# Tuning a nanobody against a rhodanese domain protein

The target is a rhodanese domain-containing protein from Bacteroidota: MISTTFLSVKSQDNNSYDQLLQTYYKGTVELIKPAQLNHELETDSSIIILDTREKNEYKVSRLKNAIYAGYDNFNIKKFKNLPKDSKIVVYCSIGARSENIGEKLNSKGFNNVYNLYGGIFEWKNLGYPVYDSNSAETENVHVYSKEWGVWLEKGNKIYDK

The starting binder is a nanobody: QVQLVESGGGLVQAGGSLRLSCTASGYLSDFDTVAWYRQAPGKERELVAAIFGERVTAYADSVKGRFTISRDNTKNTVSLQMDSLKPEDTAVYYCNAGKNKPYSSGSRSFWGQGTQVTVSS

Here is the predicted structure of the unmutated complex.
């Protein structure tokens, strides 16, 4: 499913997070919206959530029970024994890196792979919880830089140094 | 090594306009994100405006409606048109360009040397 662009009615401009995502998404991996994922997680503990960011981003916060998978050091062989129909949701900050990881999973025969629409930024912007390394809910989200942080509307922005 | 060069700063009276330009020793089209920052004496450097790809823009609240960031790949420039200038806009303005997506491990960004903007009342 291709996500439709939402019209943004703002007094300042027409640029929106959806427009940004359209710039970065190739459209090669099925999308799952945060509301749908949040609903499914209430009743399905078998969903595998892969965080495809860098370790320093993961250490700040992650979706509940997300497994660190990485981007540059992603190792597909770690998943060789999973059933190919396992439901896997990949995510990163905005969904661009995780789209590439989803492509790699699809190329190895996984047939139930989804990319979280808008990444952890959209997840947090919609008010869904993120967790620290102690499994405690946190408001902190890694945003890389001040310009990229403009797309995180809720929470505490943690910048790269 | 990429070098960024800002130009267009100067002294202007309140209500006036300036146009800043940023160019690179290579192609600015190779950078996903180009941003203008500013730093007034005694203040932290703050984001002013950013352009993502060719046309998605974001602005600090203090400059919305007065400043316009634009990219012209044929001239290899990113510009900041600053209208209705106020004394509070006085600062050194810096260009920053990010290569690759900012969240990949190969990402890096580059800073210019800055250009002074002084707005007198």

The target site combines a hydrophobic, largely aromatic patch (L20, Y24, Y144, W148, V150, W151) with acidic E147 and D72. The binder's CDR2 loop rests F52 and V56 on that patch, framework residues Y37 and L47 meet target E147, and CDR3 reaches target Y24, Y144 and D72.

Structures and effects on binding are all computed, not measured. Each variant is built on and compared with the best design so far, called the reference. Numbering is sequential along each chain, and mutations are always in the binder.

## 1. Positions 35, 103, 105 and 107

Problem: Are A35->K, Y103->D, S105->T and S107->V likely to make the binder stickier?

Solution: No, likely far less sticky. In the reference, Y103 rests against target Y144 and S105 hydrogen-bonds to target D72. Disturbing these may matter, but the variant cannot be placed reliably, so the cause stays open.

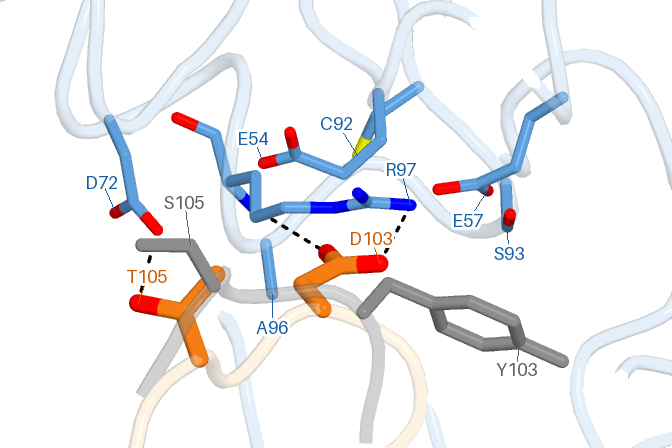
Y103->D and S105->T near target E54, D72 and R97, with old side chains gray, new ones orange and target residues blue. Dashes in these pictures mark polar contacts in a single prediction; only those that persist from model to model count as bonds in the text.

## 2. Positions 98 and 101

Problem: Do G98->K and K101->R hurt binding?

Solution: No, they are predicted to help. Where glycine has no stable contact, K98 forms a salt bridge with target E147. R101 keeps the contact with target Y24 but leaves A96. The new charge pair plausibly explains the gain, though neither mutation is tested alone. Both enter the reference.

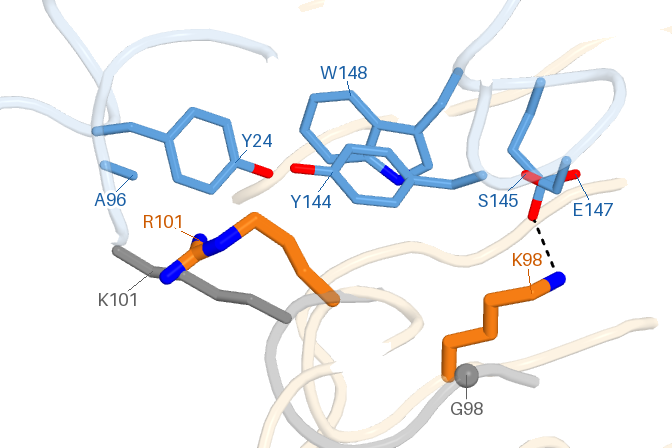
G98->K and K101->R near target Y24, A96 and E147.

## 3. Positions 52, 58, 59 and 101

Problem: True or false: F52->M, A58->H, Y59->G and R101->S change binding very little.

Solution: False; predicted binding deteriorates sharply, with no dependable bound structure. The reference's F52 nestles against target L20, E147, W148 and W151. Flexible methionine may replace that flat ring poorly, although three other contacting residues change too.

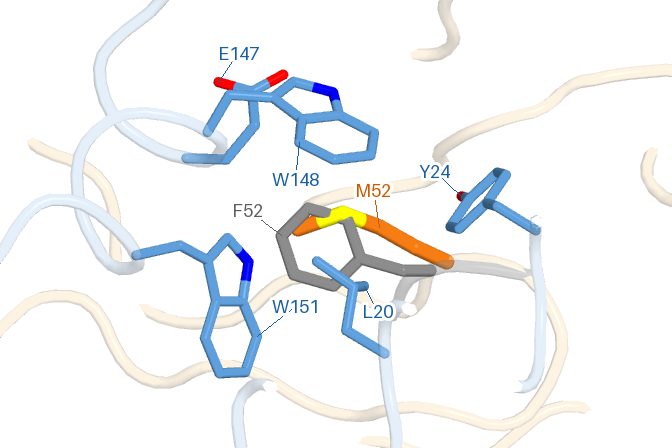
F52->M overlaid on the reference pose, with target L20, W148 and W151.

## 4. Positions 50 and 55

Problem: Would A50->M and R55->Y make the binder better?

Solution: Probably not; it looks far worse, and its placement is uncertain. In the reference, A50 only grazes target E147, and R55 grazes target N15. Such faint contacts do not explain the loss, though methionine may lack room.

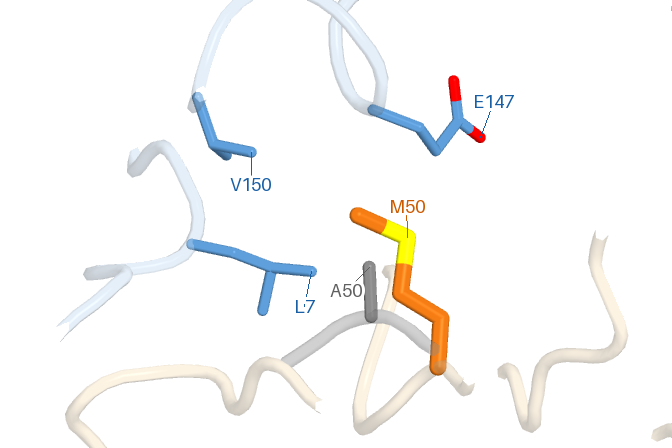
A50->M near target E147 and V150.

## 5. Positions 56 and 58

Problem: Does the nanobody bind better with V56->P and A58->S?

Solution: No, it is predicted to bind far worse, and no convincing complex emerges. V56 normally touches target N15, L20 and W151, while A58 meets target N14 and V150. Proline may distort CDR2, and polar serine may suit the greasy V150 less well.

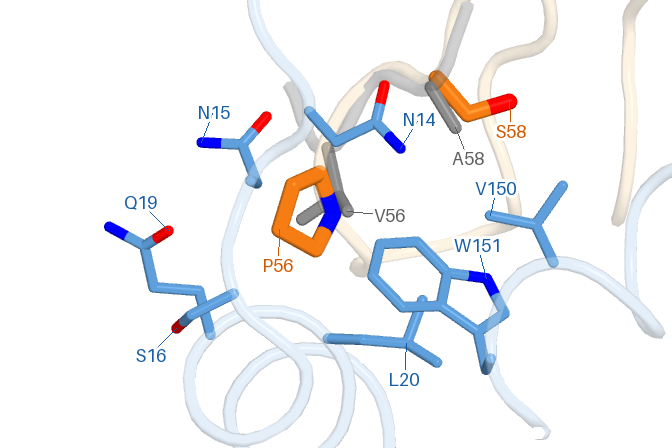
V56->P and A58->S overlaid on the reference pose, with target L20, V150 and W151.

## 6. Positions 102, 103 and 106

Problem: Are P102->Y, Y103->Q and G106->R likely to tighten the binder's grip?

Solution: Yes, it is likely tighter. P102 lies against target Y144 and W148, whereas Y102 reaches target Y71, A96 and R97 and hydrogen-bonds to the target's N100. Q103 retains the contact with target Y144, takes over W148 and makes a backbone hydrogen bond to R97. R106 adds a contact with target D72. The wider CDR3 footprint probably helps, and all three are carried forward.

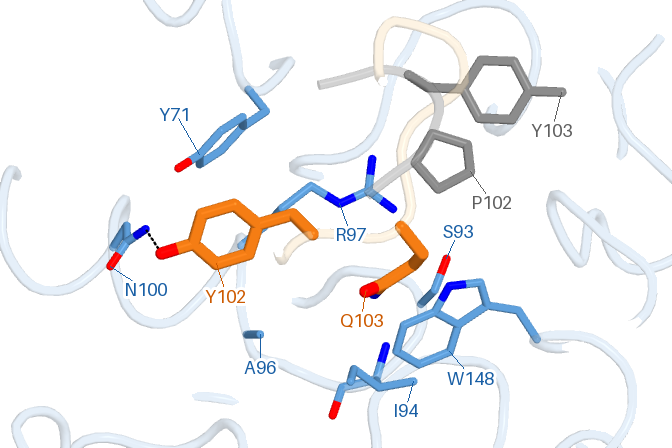
P102->Y and Y103->Q near target Y71, R97 and W148, with the old binder overlaid on the new pose.

## 7. Positions 33 and 100

Problem: Do T33->L and N100->D weaken binding?

Solution: No, modelled binding is essentially unchanged. L33 presses on target E147 and W148, which threonine only brushes, and D100 gains a hydrogen bond to W148. However, binder D32 and F52 lose contact with target Y24, perhaps cancelling the benefit. The reference stays.

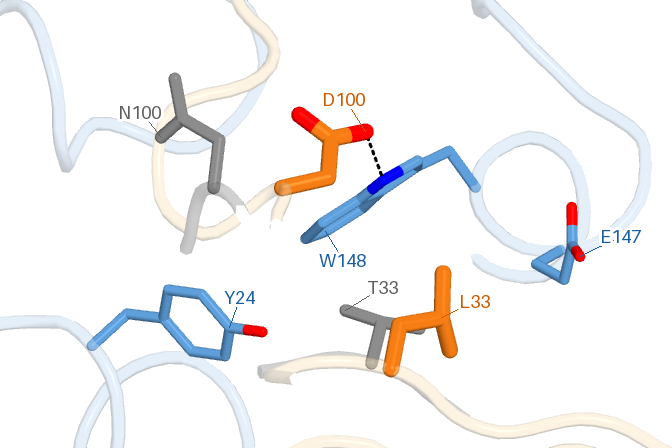
T33->L and N100->D near target Y24, E147 and W148.

## 8. Positions 50 and 56

Problem: True or false: A50->P and V56->L make little difference to binding.

Solution: False; computed binding falls steeply. P50 meets target E147 more closely, but L56 trades target N15 and W151 for Q19, keeping L20. Binder D32 and F52 also release target Y24. Leucine may fit less snugly than valine, or proline may strain the backbone.

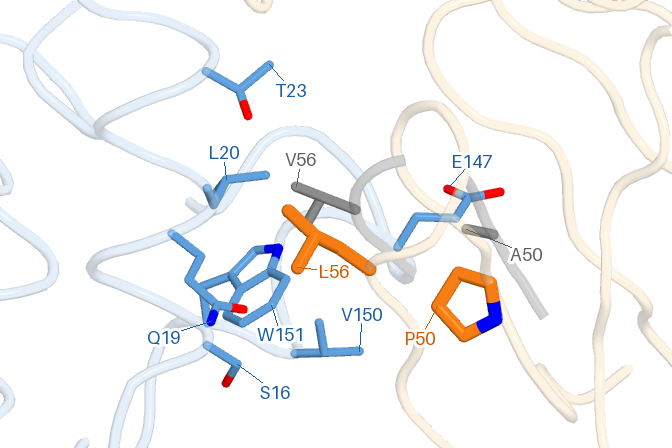
A50->P and V56->L near target Q19, L20, E147 and W151.

## 9. Positions 52, 58, 101 and 105

Problem: Would F52->S, A58->L, R101->I and S105->L improve the binder?

Solution: Probably not; it looks much worse and has no trustworthy pose. Serine is too small to cover the target's hydrophobic patch as F52 does. Isoleucine cannot supply the hydrogen bond that the reference's R101 now donates to the backbone of target T23. Either could contribute.

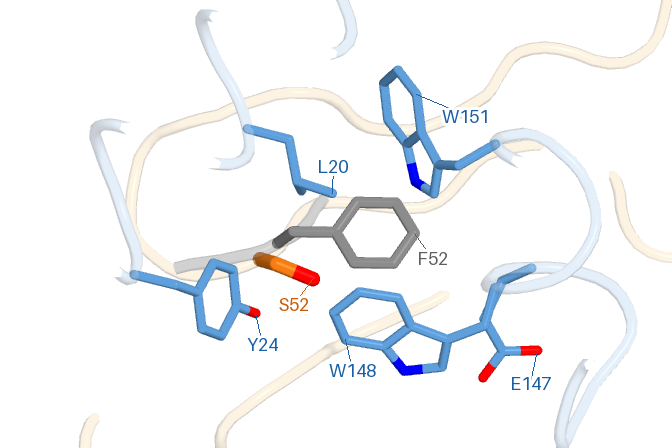
F52->S overlaid on the reference pose, with target L20, Y24 and W148.

## 10. Positions 52 and 101

Problem: Does the nanobody bind better with F52->D and R101->S?

Solution: No, the prediction is far worse, with no clear binding arrangement. Aspartate would put negative charge among the target's tryptophans and beside E147, while serine probably cannot reach target T23 and Y24 as arginine does.

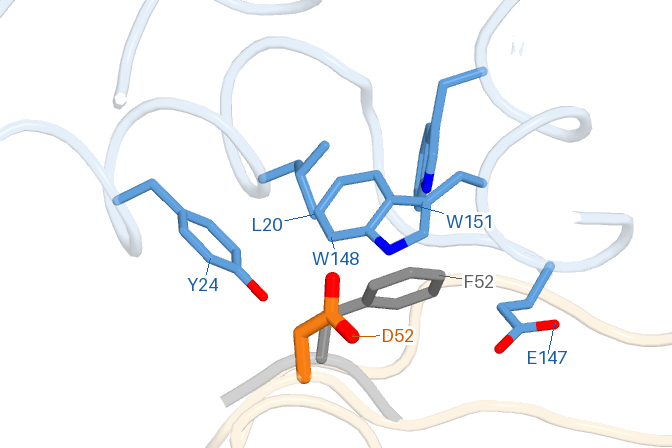
F52->D overlaid on the reference pose, with target E147, W148 and W151.

## 11. Positions 33, 100 and 109

Problem: Are T33->L, N100->D and S109->D likely to make the binder stickier?

Solution: No, binding is likely unchanged. The trade from variant 7 returns: L33 and D100 engage target W148 while binder D32 and F52 let go of target Y24. Position 109 makes no lasting contact before or after. None of these mutations is kept.

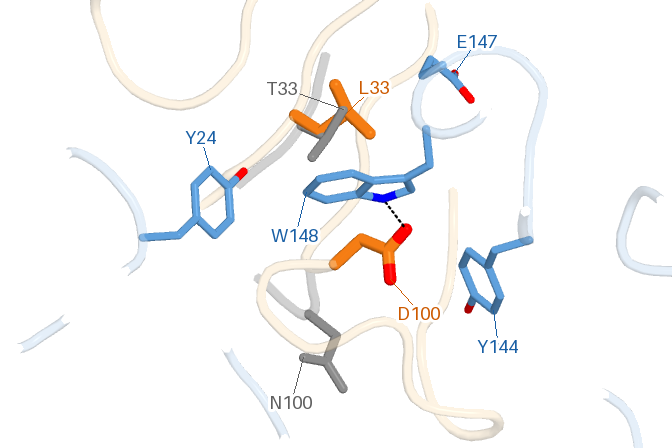
T33->L and N100->D near target Y24, Y144 and W148.

## 12. Positions 58 and 104

Problem: Do A58->I and S104->V hurt binding?

Solution: Yes, they are expected to hurt. I58 extends beyond target V150 to E147 and W151. V104 leans on target R97 and Y144 but loses the backbone hydrogen bond that serine makes to Y144. The added bulk may compromise the fit despite touching more of the target.

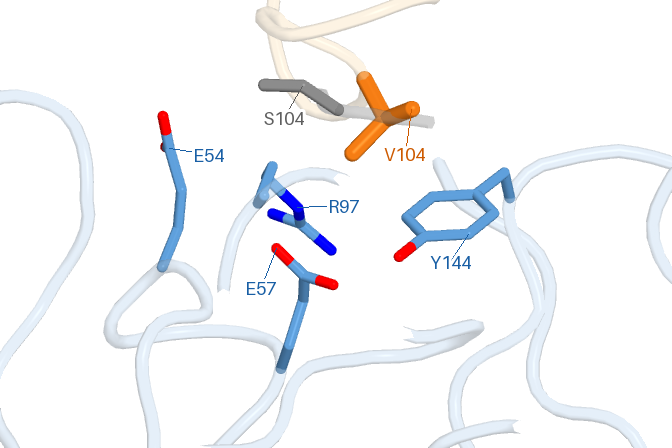
S104->V near target R97 and Y144.

## 13. Positions 103 and 106

Problem: True or false: Q103->L and R106->G change binding very little.

Solution: True, according to the prediction. L103 exchanges target R97, Y144 and W148 for A96, and G106 gives up target D72. The contacts do not explain this tolerance, but neither original side chain seems indispensable. The reference keeps both.

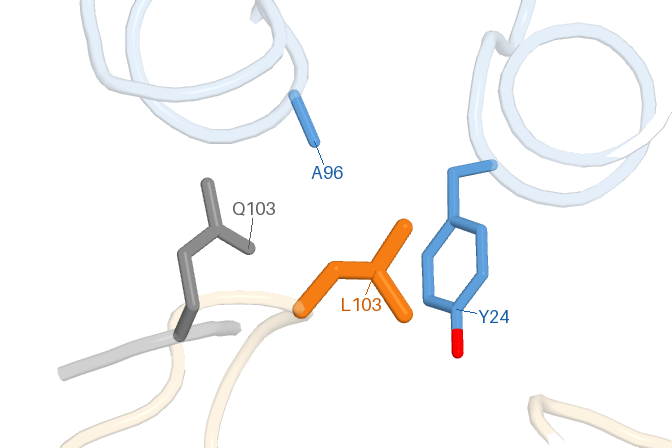
Q103->L near target Y24 and A96, with the old binder overlaid on the new pose.

## 14. Positions 101 and 106

Problem: Would R101->Y and R106->Y make the binder better?

Solution: Probably not; it looks worse. Y101 leaves target T23 and Y24 for I94, Y144 and W148, and Y106 loses target D72. The binder shifts, breaking a backbone hydrogen bond from its T57 to target N15. Since position 106 tolerates glycine in variant 13, position 101 is the likelier cause.

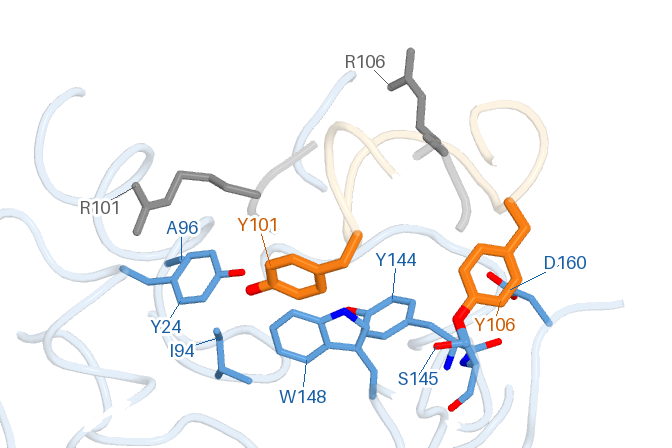
R101->Y and R106->Y near target Y24, I94 and Y144, with the old binder overlaid on the new pose.

## 15. Positions 28, 99, 100 and 104

Problem: Does the nanobody bind better with L28->I, K99->D, N100->D and S104->T?

Solution: Yes, predicted binding improves. Unlike asparagine, D100 settles against target Y144 and W148, hydrogen-bonding to the latter. T104 preserves the backbone bond to target Y144 and adds contact with Y71. Positions 28 and 99 stay off the interface. N100->D brings no net gain in variants 7 and 11, so its companions here probably matter. All four join the reference.

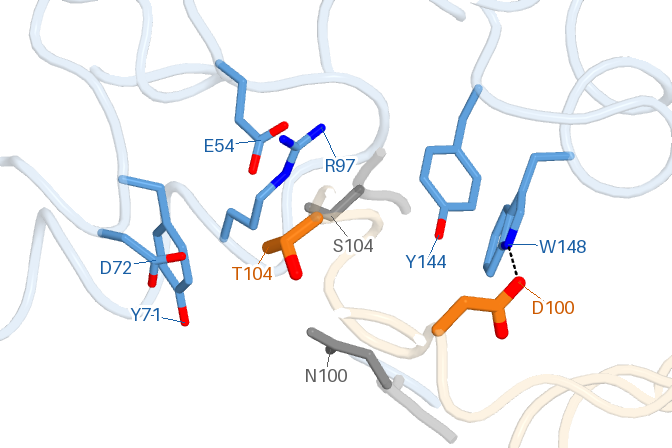
N100->D and S104->T near target Y71, Y144 and W148.

## 16. Positions 59, 102, 105 and 106

Problem: Are Y59->V, Y102->D, S105->R and R106->F likely to strengthen binding?

Solution: No, it is likely far weaker, and the complex cannot be modelled with confidence. The mutations remove Y102's ring from target Y71, A96 and R97, S105's hydroxyl bond to target E54, and the salt bridge R106 now makes with target D72. Y59's contact with target Q12 is also at risk. Any of these could matter.

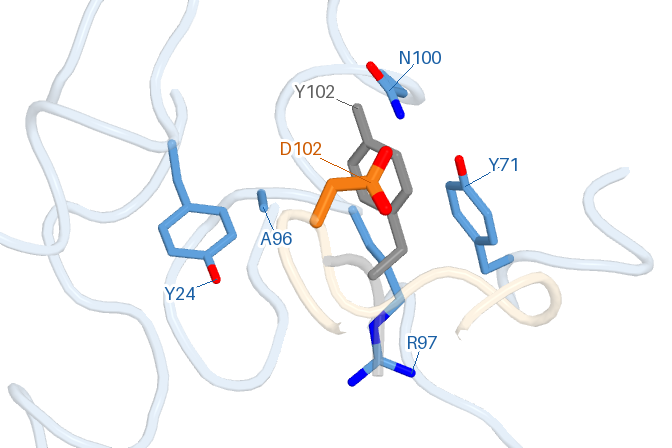
Y102->D near target Y71, A96 and R97.

## 17. Positions 56, 58, 102 and 104

Problem: Do V56->F, A58->Q, Y102->F and T104->K hurt binding?

Solution: Yes, predicted binding suffers badly. F56 leaves target W151 and reaches N15 and T23, while Q58 picks up W151. F102 keeps only target A96, and K104 retains its backbone bond but loses target Y71. Crowding in CDR2 and a looser CDR3 are both plausible causes.

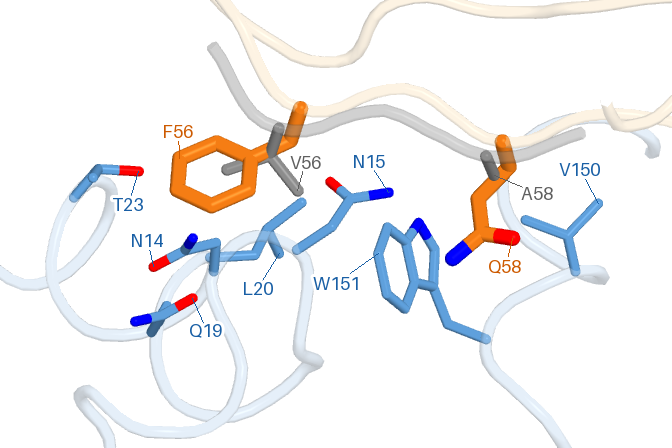
V56->F and A58->Q near target L20, T23, V150 and W151.

## What this target wants

Variant 15 is the best design, with a confidently modelled interface and far better predicted binding than the start: QVQLVESGGGLVQAGGSLRLSCTASGYISDFDTVAWYRQAPGKERELVAAIFGERVTAYADSVKGRFTISRDNTKNTVSLQMDSLKPEDTAVYYCNAKDDRYQTSRSRSFWGQGTQVTVSS

It carries L28->I, G98->K, K99->D, N100->D, K101->R, P102->Y, Y103->Q, S104->T and G106->R.

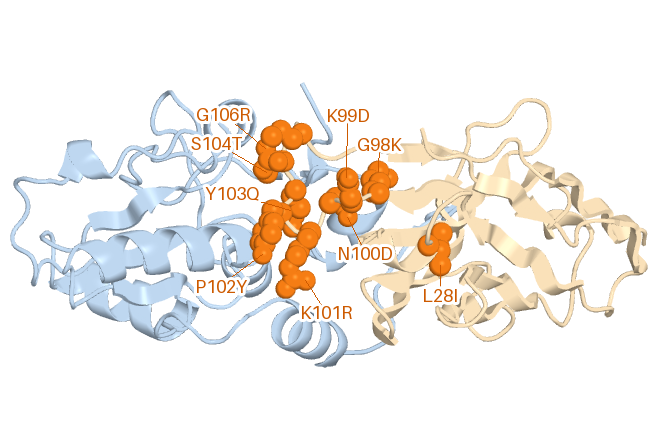
The final complex, with the target pale blue, the binder pale orange and mutated side chains as orange spheres.

The predictions favor a closely fitted hydrophobic CDR2: aromatic F52 against target L20, W148 and W151, compact V56 beside it, and small alanines at 50 and 58.

In CDR3 they favor positive K98 opposite target E147, R101's long hydrogen-bonding side chain at target Y24, and Y102's ring against target Y71, A96 and R97. Small hydroxyl residues at 104 and 105 suit target Y144 and E54, while binder positions 33, 103 and 106 appear more forgiving.

Because the mutations come in groups, these individual preferences are inferences. The predictions argue against bulk or proline at binder positions 50 and 56, enlarging A58, removing the ring at 52 or 102, and replacing R101 with an uncharged residue.